User: The target is a DUF6262 family protein from Actinomycetes, or possibly one domain of it. How does the starting minibinder sit on it?

Target sequence: MAEAAQQRRLGCVERVQAALEGLERGGGPVTVAGVAARAGVSRTFLYDDAQAPLLARLRDLASKQPATGRPALPDKQRITTKSHETVVRALRDANRKLNEENERLRNELAVALRQLRDLHRGIPAPRG

Starting design: SEEEAFVLAQEISDLEYEYMLDNPKKFSKEGIAAYDEKAKRAYLAESLEGFLNLNPDDYRKPA

Folding the sequences together gives this model.
Amino acid sequence: MAEAAQQRRLGCVERVQAALEGLERGGGPVTVAGVAARAGVSRTFLYDDAQAPLLARLRDLASKQPATGRPALPDKQRITTKSHETVVRALRDANRKLNEENERLRNELAVALRQLRDLHRGIPAPRG
Amino acid sequence: SEEEAFVLAQEISDLEYEYMLDNPKKFSKEGIAAYDEKAKRAYLAESLEGFLNLNPDDYRKPA
Repeated sequence: MAEAAQQRRLGCVERVQAALEGLERGGGPVTVAGVAARAGVSRTFLYDDAQAPLLARLRDLASKQPATGRPALPDKQRITTKSHETVVRALRDANRKLNEENERLRNELAVALRQLRDLHRGIPAPRG
Repeated sequence: SEEEAFVLAQEISDLEYEYMLDNPKKFSKEGIAAYDEKAKRAYLAESLEGFLNLNPDDYRKPA
């Protein structure tokens, strides 16, 4: 049992390292969710104290390649439970607003493109 | 920008996951695992909607 679990852990470590190397080369955003999914491991595995060096490398790489320009949370300080809930709630609200704005802009673009098409083709058949 | 929203959703999910781990009084290990499985499926399907429908409050221990 313990020997098989250790061999499985080492295999998981190797897969995570490969995923991190691939993301480092590609220069894309780095998240724990993404690395875990690509490596075929659970996020619980990455957050385990036994994998602290891997998580530290992941967070370092994420700080160098942020998708939104937002830095990763500071490693030296933990957000209190109340502050964490407030931060997550604010970020969820911002994400929802961005998604709604994106959908609105896409709809406006679709309408504008349809209007331009109609102008280039003259007066088309009624929209069906 | 949908790609930006998808990455932001992943970052939010990382924060939510950390919150769940830090609050064992509110979230069981089984609940956290169920949350993570849904998040993994959303990521692999490249589904922003999957992440937007994912809420830690659905995985709380009963009152």

Reply: The structures and outcomes here are all computed, and none rests on a binding measurement. The binder's first helix makes most of the contacts. Its Q10, D14, Y17 and E18 face the target's stretch from T31 to R59, while L8, I12, E16 and Y19 lie along the target's helix from H84 to N95. The binder's second helix adds D36 against the target's R43, and Y43 against its G34, A37 and R38.

User: What happens to the binder with A9→V, Y17→L and Y35→F together?

Reply: Predicted binding is greatly reduced. Y17 rests against the target's R43, T44 and Y47 and hydrogen-bonds to T44, whereas A9 only grazes the target's N95, and Y35 its R43. The mutant cannot be placed reliably. Losing the ring at 17 is a plausible cause, but the three mutations cannot be separated.

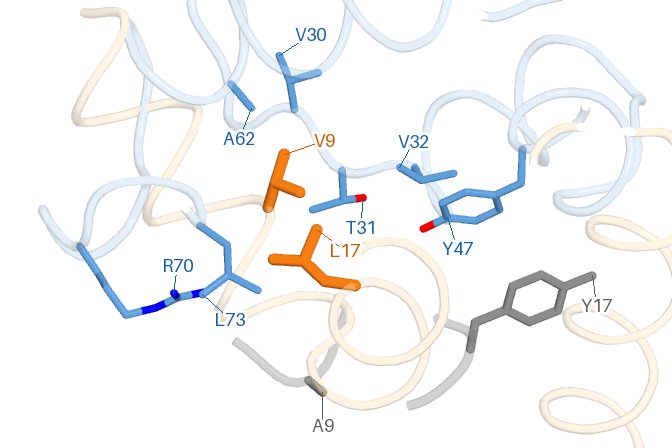
Y17→L and A9→V overlaid on the earlier pose near the target's V32 and Y47, with old side chains gray, new ones orange and target residues blue. Dashes in these pictures mark polar contacts in a single prediction; the text follows the consensus of the predictions, so the two can differ.

User: What about K40→R, in the second helix?

Reply: It is predicted to be tolerated, with no real gain. Lysine brushes the target's A37 and V41, and arginine settles against A37. Both are long and positive, which may explain the similar result. The starting design remains the best design so far.

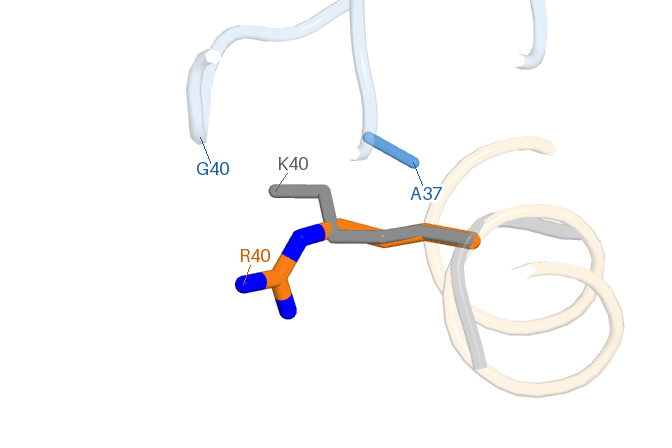
K40→R beside the target's A37 and G40, with the old binder overlaid on the new pose.

User: And S1→T, at the tip of the chain?

Reply: This mutant comes out behind in the prediction. Serine lightly touches the target's N102, and threonine has no lasting contact. Farther along, the binder's E11 loses its salt bridge to R70, and I12 its contact with R92. The local change does little to explain those losses.

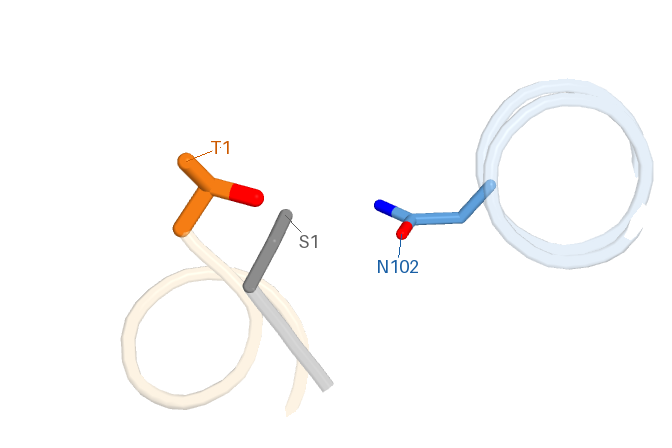
S1→T with the target's N102.

User: How does L52→E fare?

Reply: Predicted affinity falls sharply. L52, in the third helix, only skims the target's R92, N95 and N99, and the mutant has no dependable placement. Such light contacts hardly explain the drop. Perhaps leucine supports the binder's own fold in a way a charged side chain cannot.

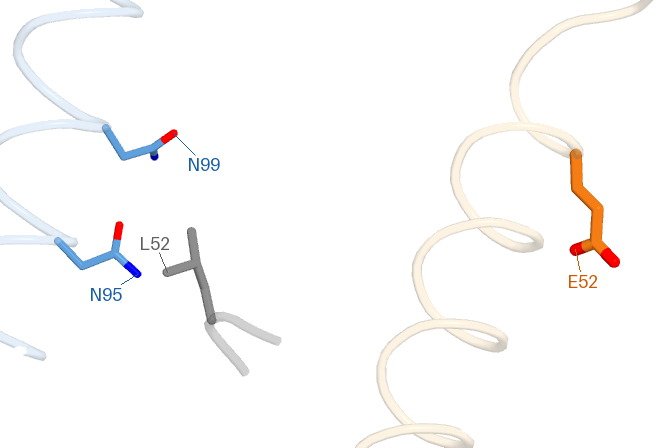
L52→E overlaid on the earlier pose, near the target's N95 and N99.

User: What does Q10→Y do?

Reply: It is predicted to be highly damaging. Glutamine lies against the target's T31 and hydrogen-bonds to it, while the tyrosine mutant finds no convincing pose. A bulky, rigid ring probably fits poorly where a flexible amide sits.

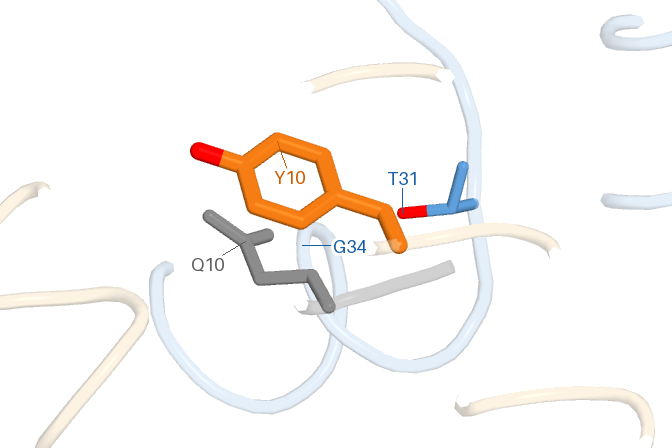
Q10→Y beside the target's T31 and G34.

User: And D14→E, which keeps the charge?

Reply: The mutant is far less likely to bind, by the model. D14 nestles against the target's V32, accepts hydrogen bonds from the backbone of V32 and A33, and forms a salt bridge with R43. With glutamate the placement becomes uncertain. Backbone groups at the start of a helix offer a fairly fixed site for a carboxylate, and an extra carbon probably overshoots it.

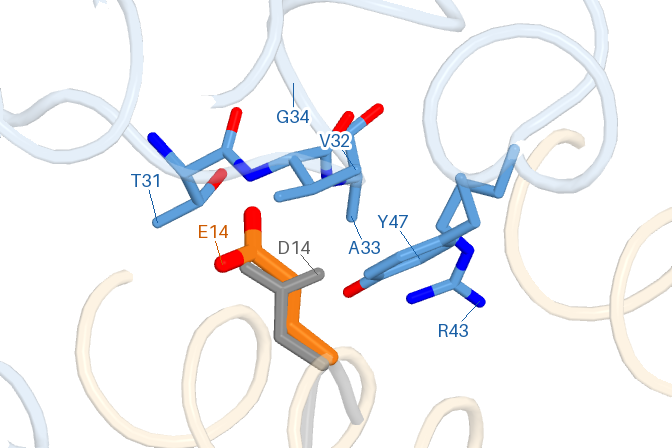
D14→E overlaid on the earlier pose, by the target's V32, A33 and R43.

User: What about Q10→E?

Reply: Predicted binding is reduced, though less than with tyrosine. Glutamate keeps both the packing and the hydrogen bond with the target's T31. Elsewhere, the binder's V7 loses contact with A67, and Y43 loses its hydrogen bond to R38. The shape seems to fit, so the added charge may be the drawback.

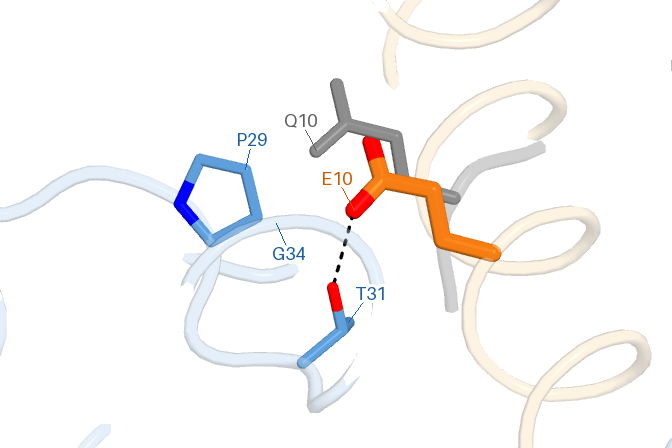
Q10→E near the target's P29, T31 and G34.

User: How does D14→H compare?

Reply: It comes out far behind in the prediction, with no trustworthy pose. Histidine is larger and lacks the negative charge, so it probably cannot reproduce aspartate's grip on the target's R43 and the backbone of V32 and A33.

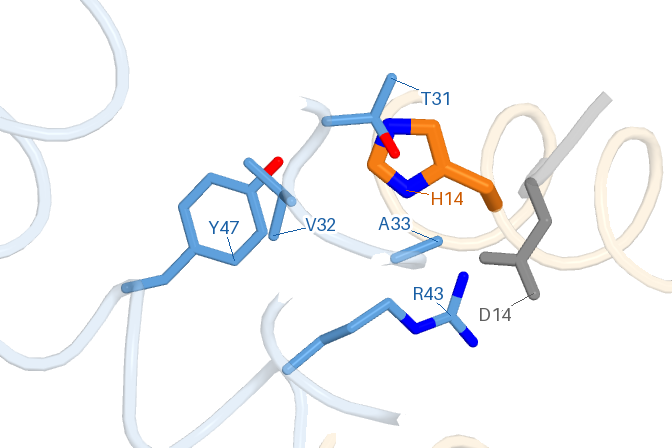
D14→H with the target's V32, A33 and R43.

User: What happens with E18→D?

Reply: Predicted affinity falls. E18 lies against the target's Y47, hydrogen-bonds to it and forms a salt bridge with R59. Aspartate merely grazes Y47, and the binder's V7 and I12 lose their contacts with A67 and R92. The charge is the same, so this site appears to need glutamate's reach.

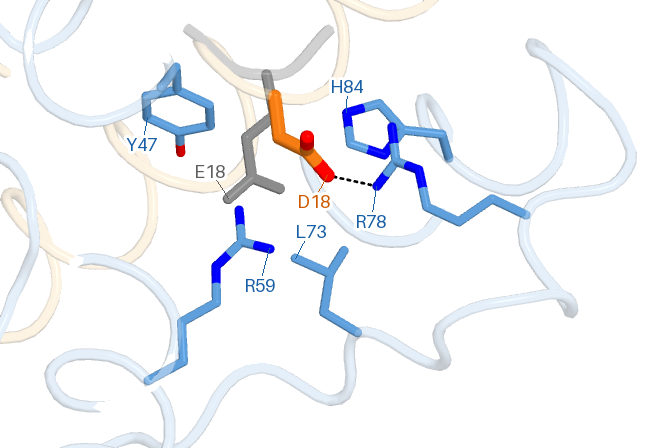
E18→D near the target's Y47 and R59.

User: And D36→H?

Reply: Predicted binding is severely reduced. From the second helix, D36 presses against the target's R43, pairs with its charge and hydrogen-bonds to its backbone. The histidine mutant cannot be positioned with confidence, which suggests that R43 needs this acidic partner as well as D14.

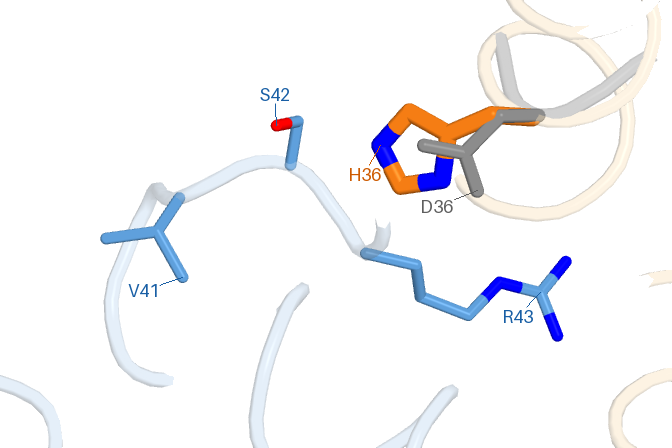
D36→H overlaid on the earlier pose, beside the target's V41, S42 and R43.

User: What do V7→E, L21→K and P56→I do together?

Reply: The combination is predicted to be very damaging. V7 lies against the target's P29 and A67, L21 leans on Y47, and P56, in a loop, just brushes R92. No reliable pose emerges. Putting charges at two nonpolar contacts could be costly, but no single mutation can be blamed.

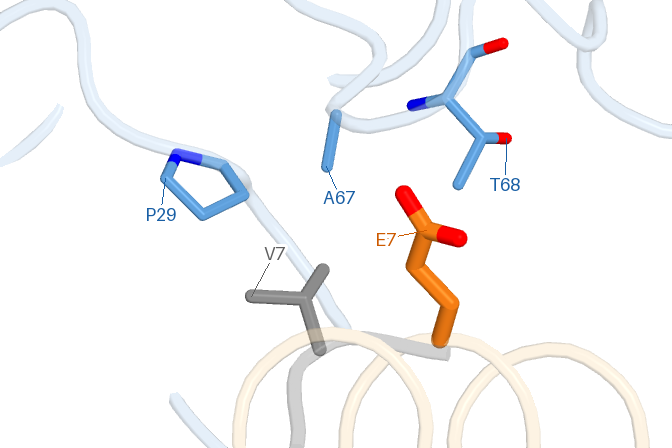
V7→E overlaid on the earlier pose, near the target's P29, A67 and T68.

User: And L8→I with D14→N and L52→D?

Reply: This mutant is much less likely to bind, by the model, and its placement is unresolved. Beforehand, L8 rests on the target's N95, L52 skims the same helix, and D14 holds V32, A33 and R43. Asparagine removes the charge at 14, and aspartate adds one at 52. Both positions are sensitive in single mutants, so either or both may contribute.

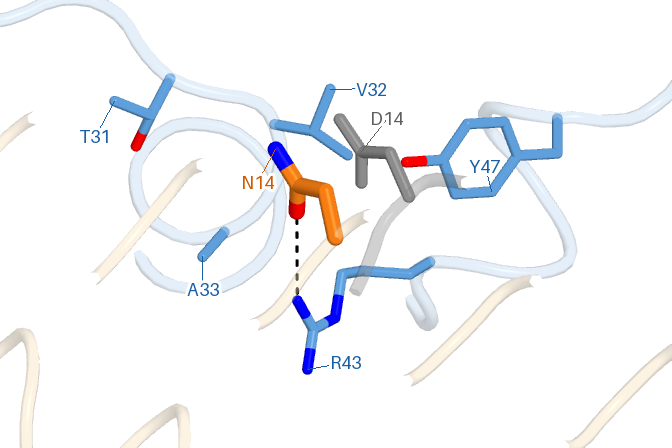
D14→N with the target's V32, A33 and R43.

User: What is the effect of Y19→Q?

Reply: Predicted affinity falls steeply. Y19 lies across the target's T81, H84 and E85 and hydrogen-bonds to E85, while the mutant has no credible pose. Glutamine can form hydrogen bonds too, but it offers much less nonpolar surface, which may be what matters here.

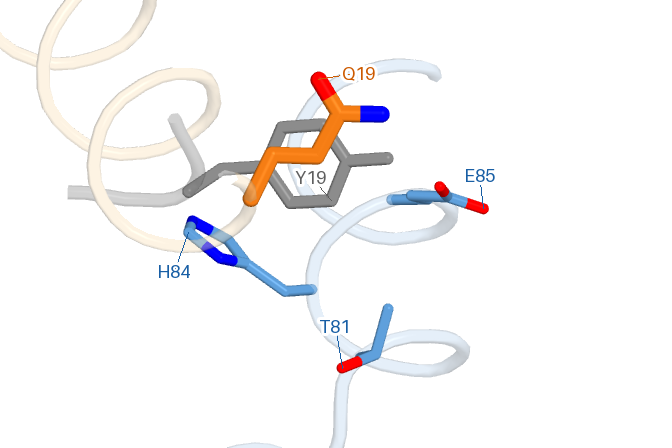
Y19→Q overlaid on the earlier pose, by the target's T81, H84 and E85.

User: And Y19→I?

Reply: It is predicted to be advantageous, and replaces the starting design as the best design so far. Isoleucine stays against the target's H84 and E85, giving up T81 and the hydrogen bond. The binder's V7 also loses contact with A67, and L15 its backbone hydrogen bond to H84. The contacts alone do not explain the gain, but the contrast with glutamine suggests that nonpolar character counts for more than hydrogen bonding at 19.

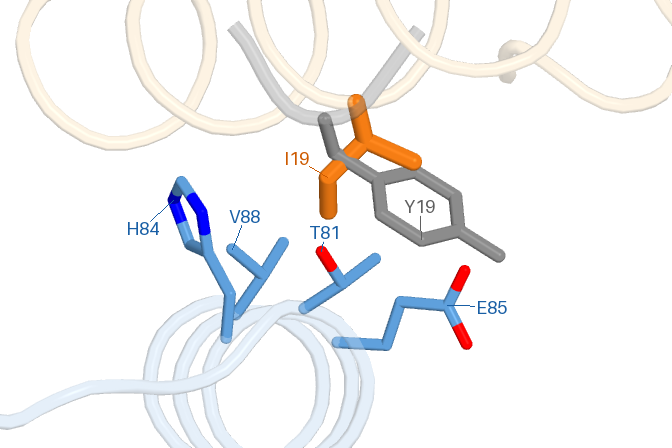
Y19→I beside the target's T81, H84, E85 and V88.

User: On that design, what does D14→I do?

Reply: The mutant lands far behind in the prediction, without a dependable pose. Isoleucine can neither accept hydrogen bonds from the target's V32 and A33 backbone nor pair with R43, so it probably leaves these groups unsatisfied. D14 stays.

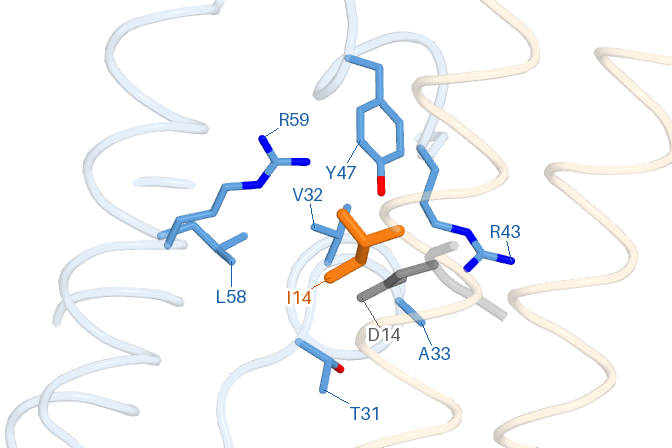
D14→I overlaid on the earlier pose, near the target's V32, A33 and R43.

User: What about L8→V, Y17→F and K38→A together?

Reply: Predicted binding is improved, and all three join I19 in the best design so far. Phenylalanine keeps tyrosine's packing against the target's R43, T44 and Y47 without the hydrogen bonds to T44, so the hydroxyl looks dispensable. L8 rests on the target's P71 and N95, whereas valine only grazes N95. Position 38 has no stable target contact either way. Elsewhere, the binder's K26 gains a salt bridge to E85, while L15 and L52 lose contact with V88 and N99. No one mutation can take the credit.

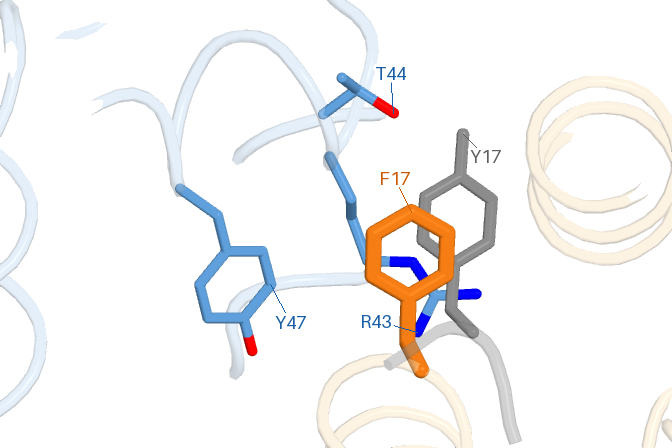
Y17→F against the target's R43, T44 and Y47.

User: How does E16→Q fare?

Reply: Predicted binding is essentially unchanged, so E16 stays. Glutamate lies against the target's V88 and R92 and forms a salt bridge with R92, while glutamine makes no persistent contact. The pose shifts: the binder's L15 meets L91, L52 meets N102 and E49 pairs with R106, while K26 parts from E85. The new contacts may offset the losses.

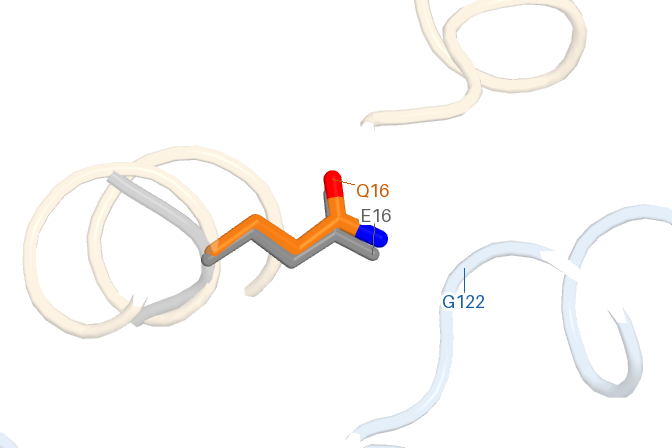
E16→Q with the target's G122, the old binder overlaid on the new pose.

User: What does E4→T do?

Reply: Predicted affinity rises, and T4 is carried into the best design so far. Neither side chain keeps steady contact with the target, and the binder's K26 loses its salt bridge to E85, so the contacts do not account for the gain.

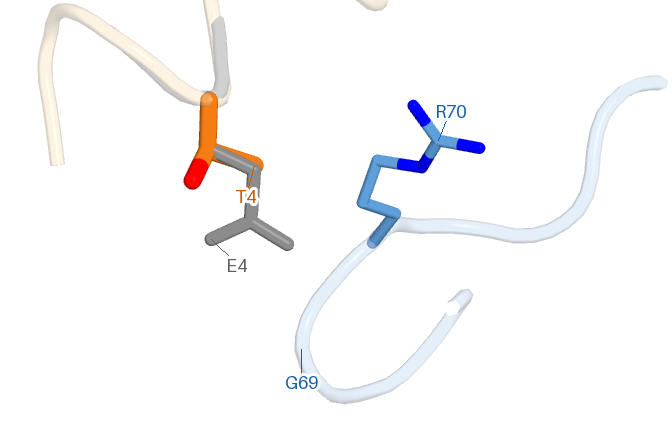
E4→T near the target's G69 and R70, with the old binder overlaid on the new pose.

User: And E11→K?

Reply: The charge reversal is predicted to be tolerated but brings no gain, so E11 stays. Glutamate lies against the target's R70 and forms a salt bridge with it, whereas lysine rests on T31. The pose shifts, and the binder's V8 and L44 lose contact with R70 and A37. That salt bridge therefore seems optional.

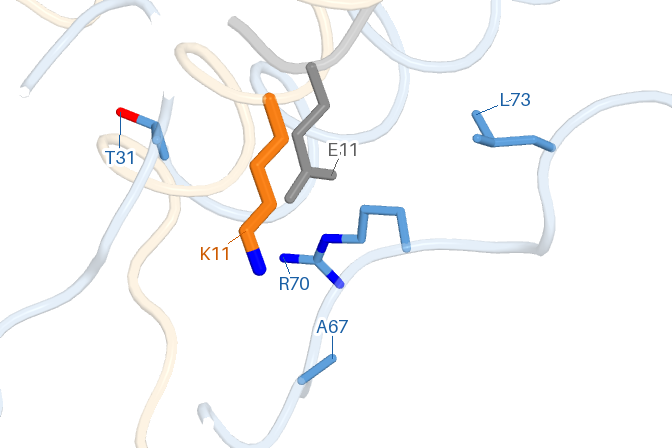
E11→K among the target's T31, A67, R70 and L73.

User: Which design is best overall?

Reply: The one carrying E4→T, L8→V, Y17→F, Y19→I and K38→A. It comes out far ahead of the start in the prediction, with a confidently modelled interface.

Final design: SEETAFVVAQEISDLEFEIMLDNPKKFSKEGIAAYDEAAKRAYLAESLEGFLNLNPDDYRKPA

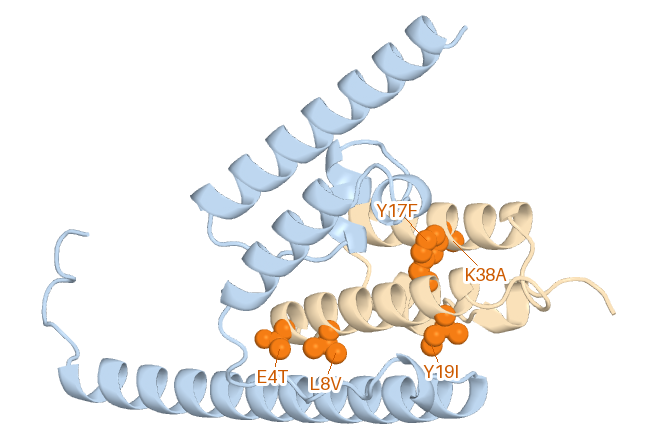
The whole final complex, with the target pale blue, the binder pale orange and side chains that differ from the start as orange spheres.

User: So what does this target want from a binder?

Reply: The predictions favor acids of the right length in the right places. The binder's D14 meets the target's R43 and the backbone of V32 and A33, and D36 also holds R43. Position 18 favors the longer glutamate, which reaches Y47, R59 and, in the final design, K76. Position 10 favors neutral glutamine against T31.

Nonpolar contacts surround these. Phenylalanine at 17 covers the target's R43, T44 and Y47, and the binder's V7, V8, L15, L21 and Y43 add packing, though none of these is tested alone. Isoleucine is favored at 19, even though it is not among the final design's main contacts. The binder's salt bridges from 11 and 16 look dispensable, and 40 accepts lysine or arginine.

The predictions argue against replacing D14, putting histidine at 36, shortening E18, placing a ring or an acid at 10, using glutamine at 19, or making L52 acidic.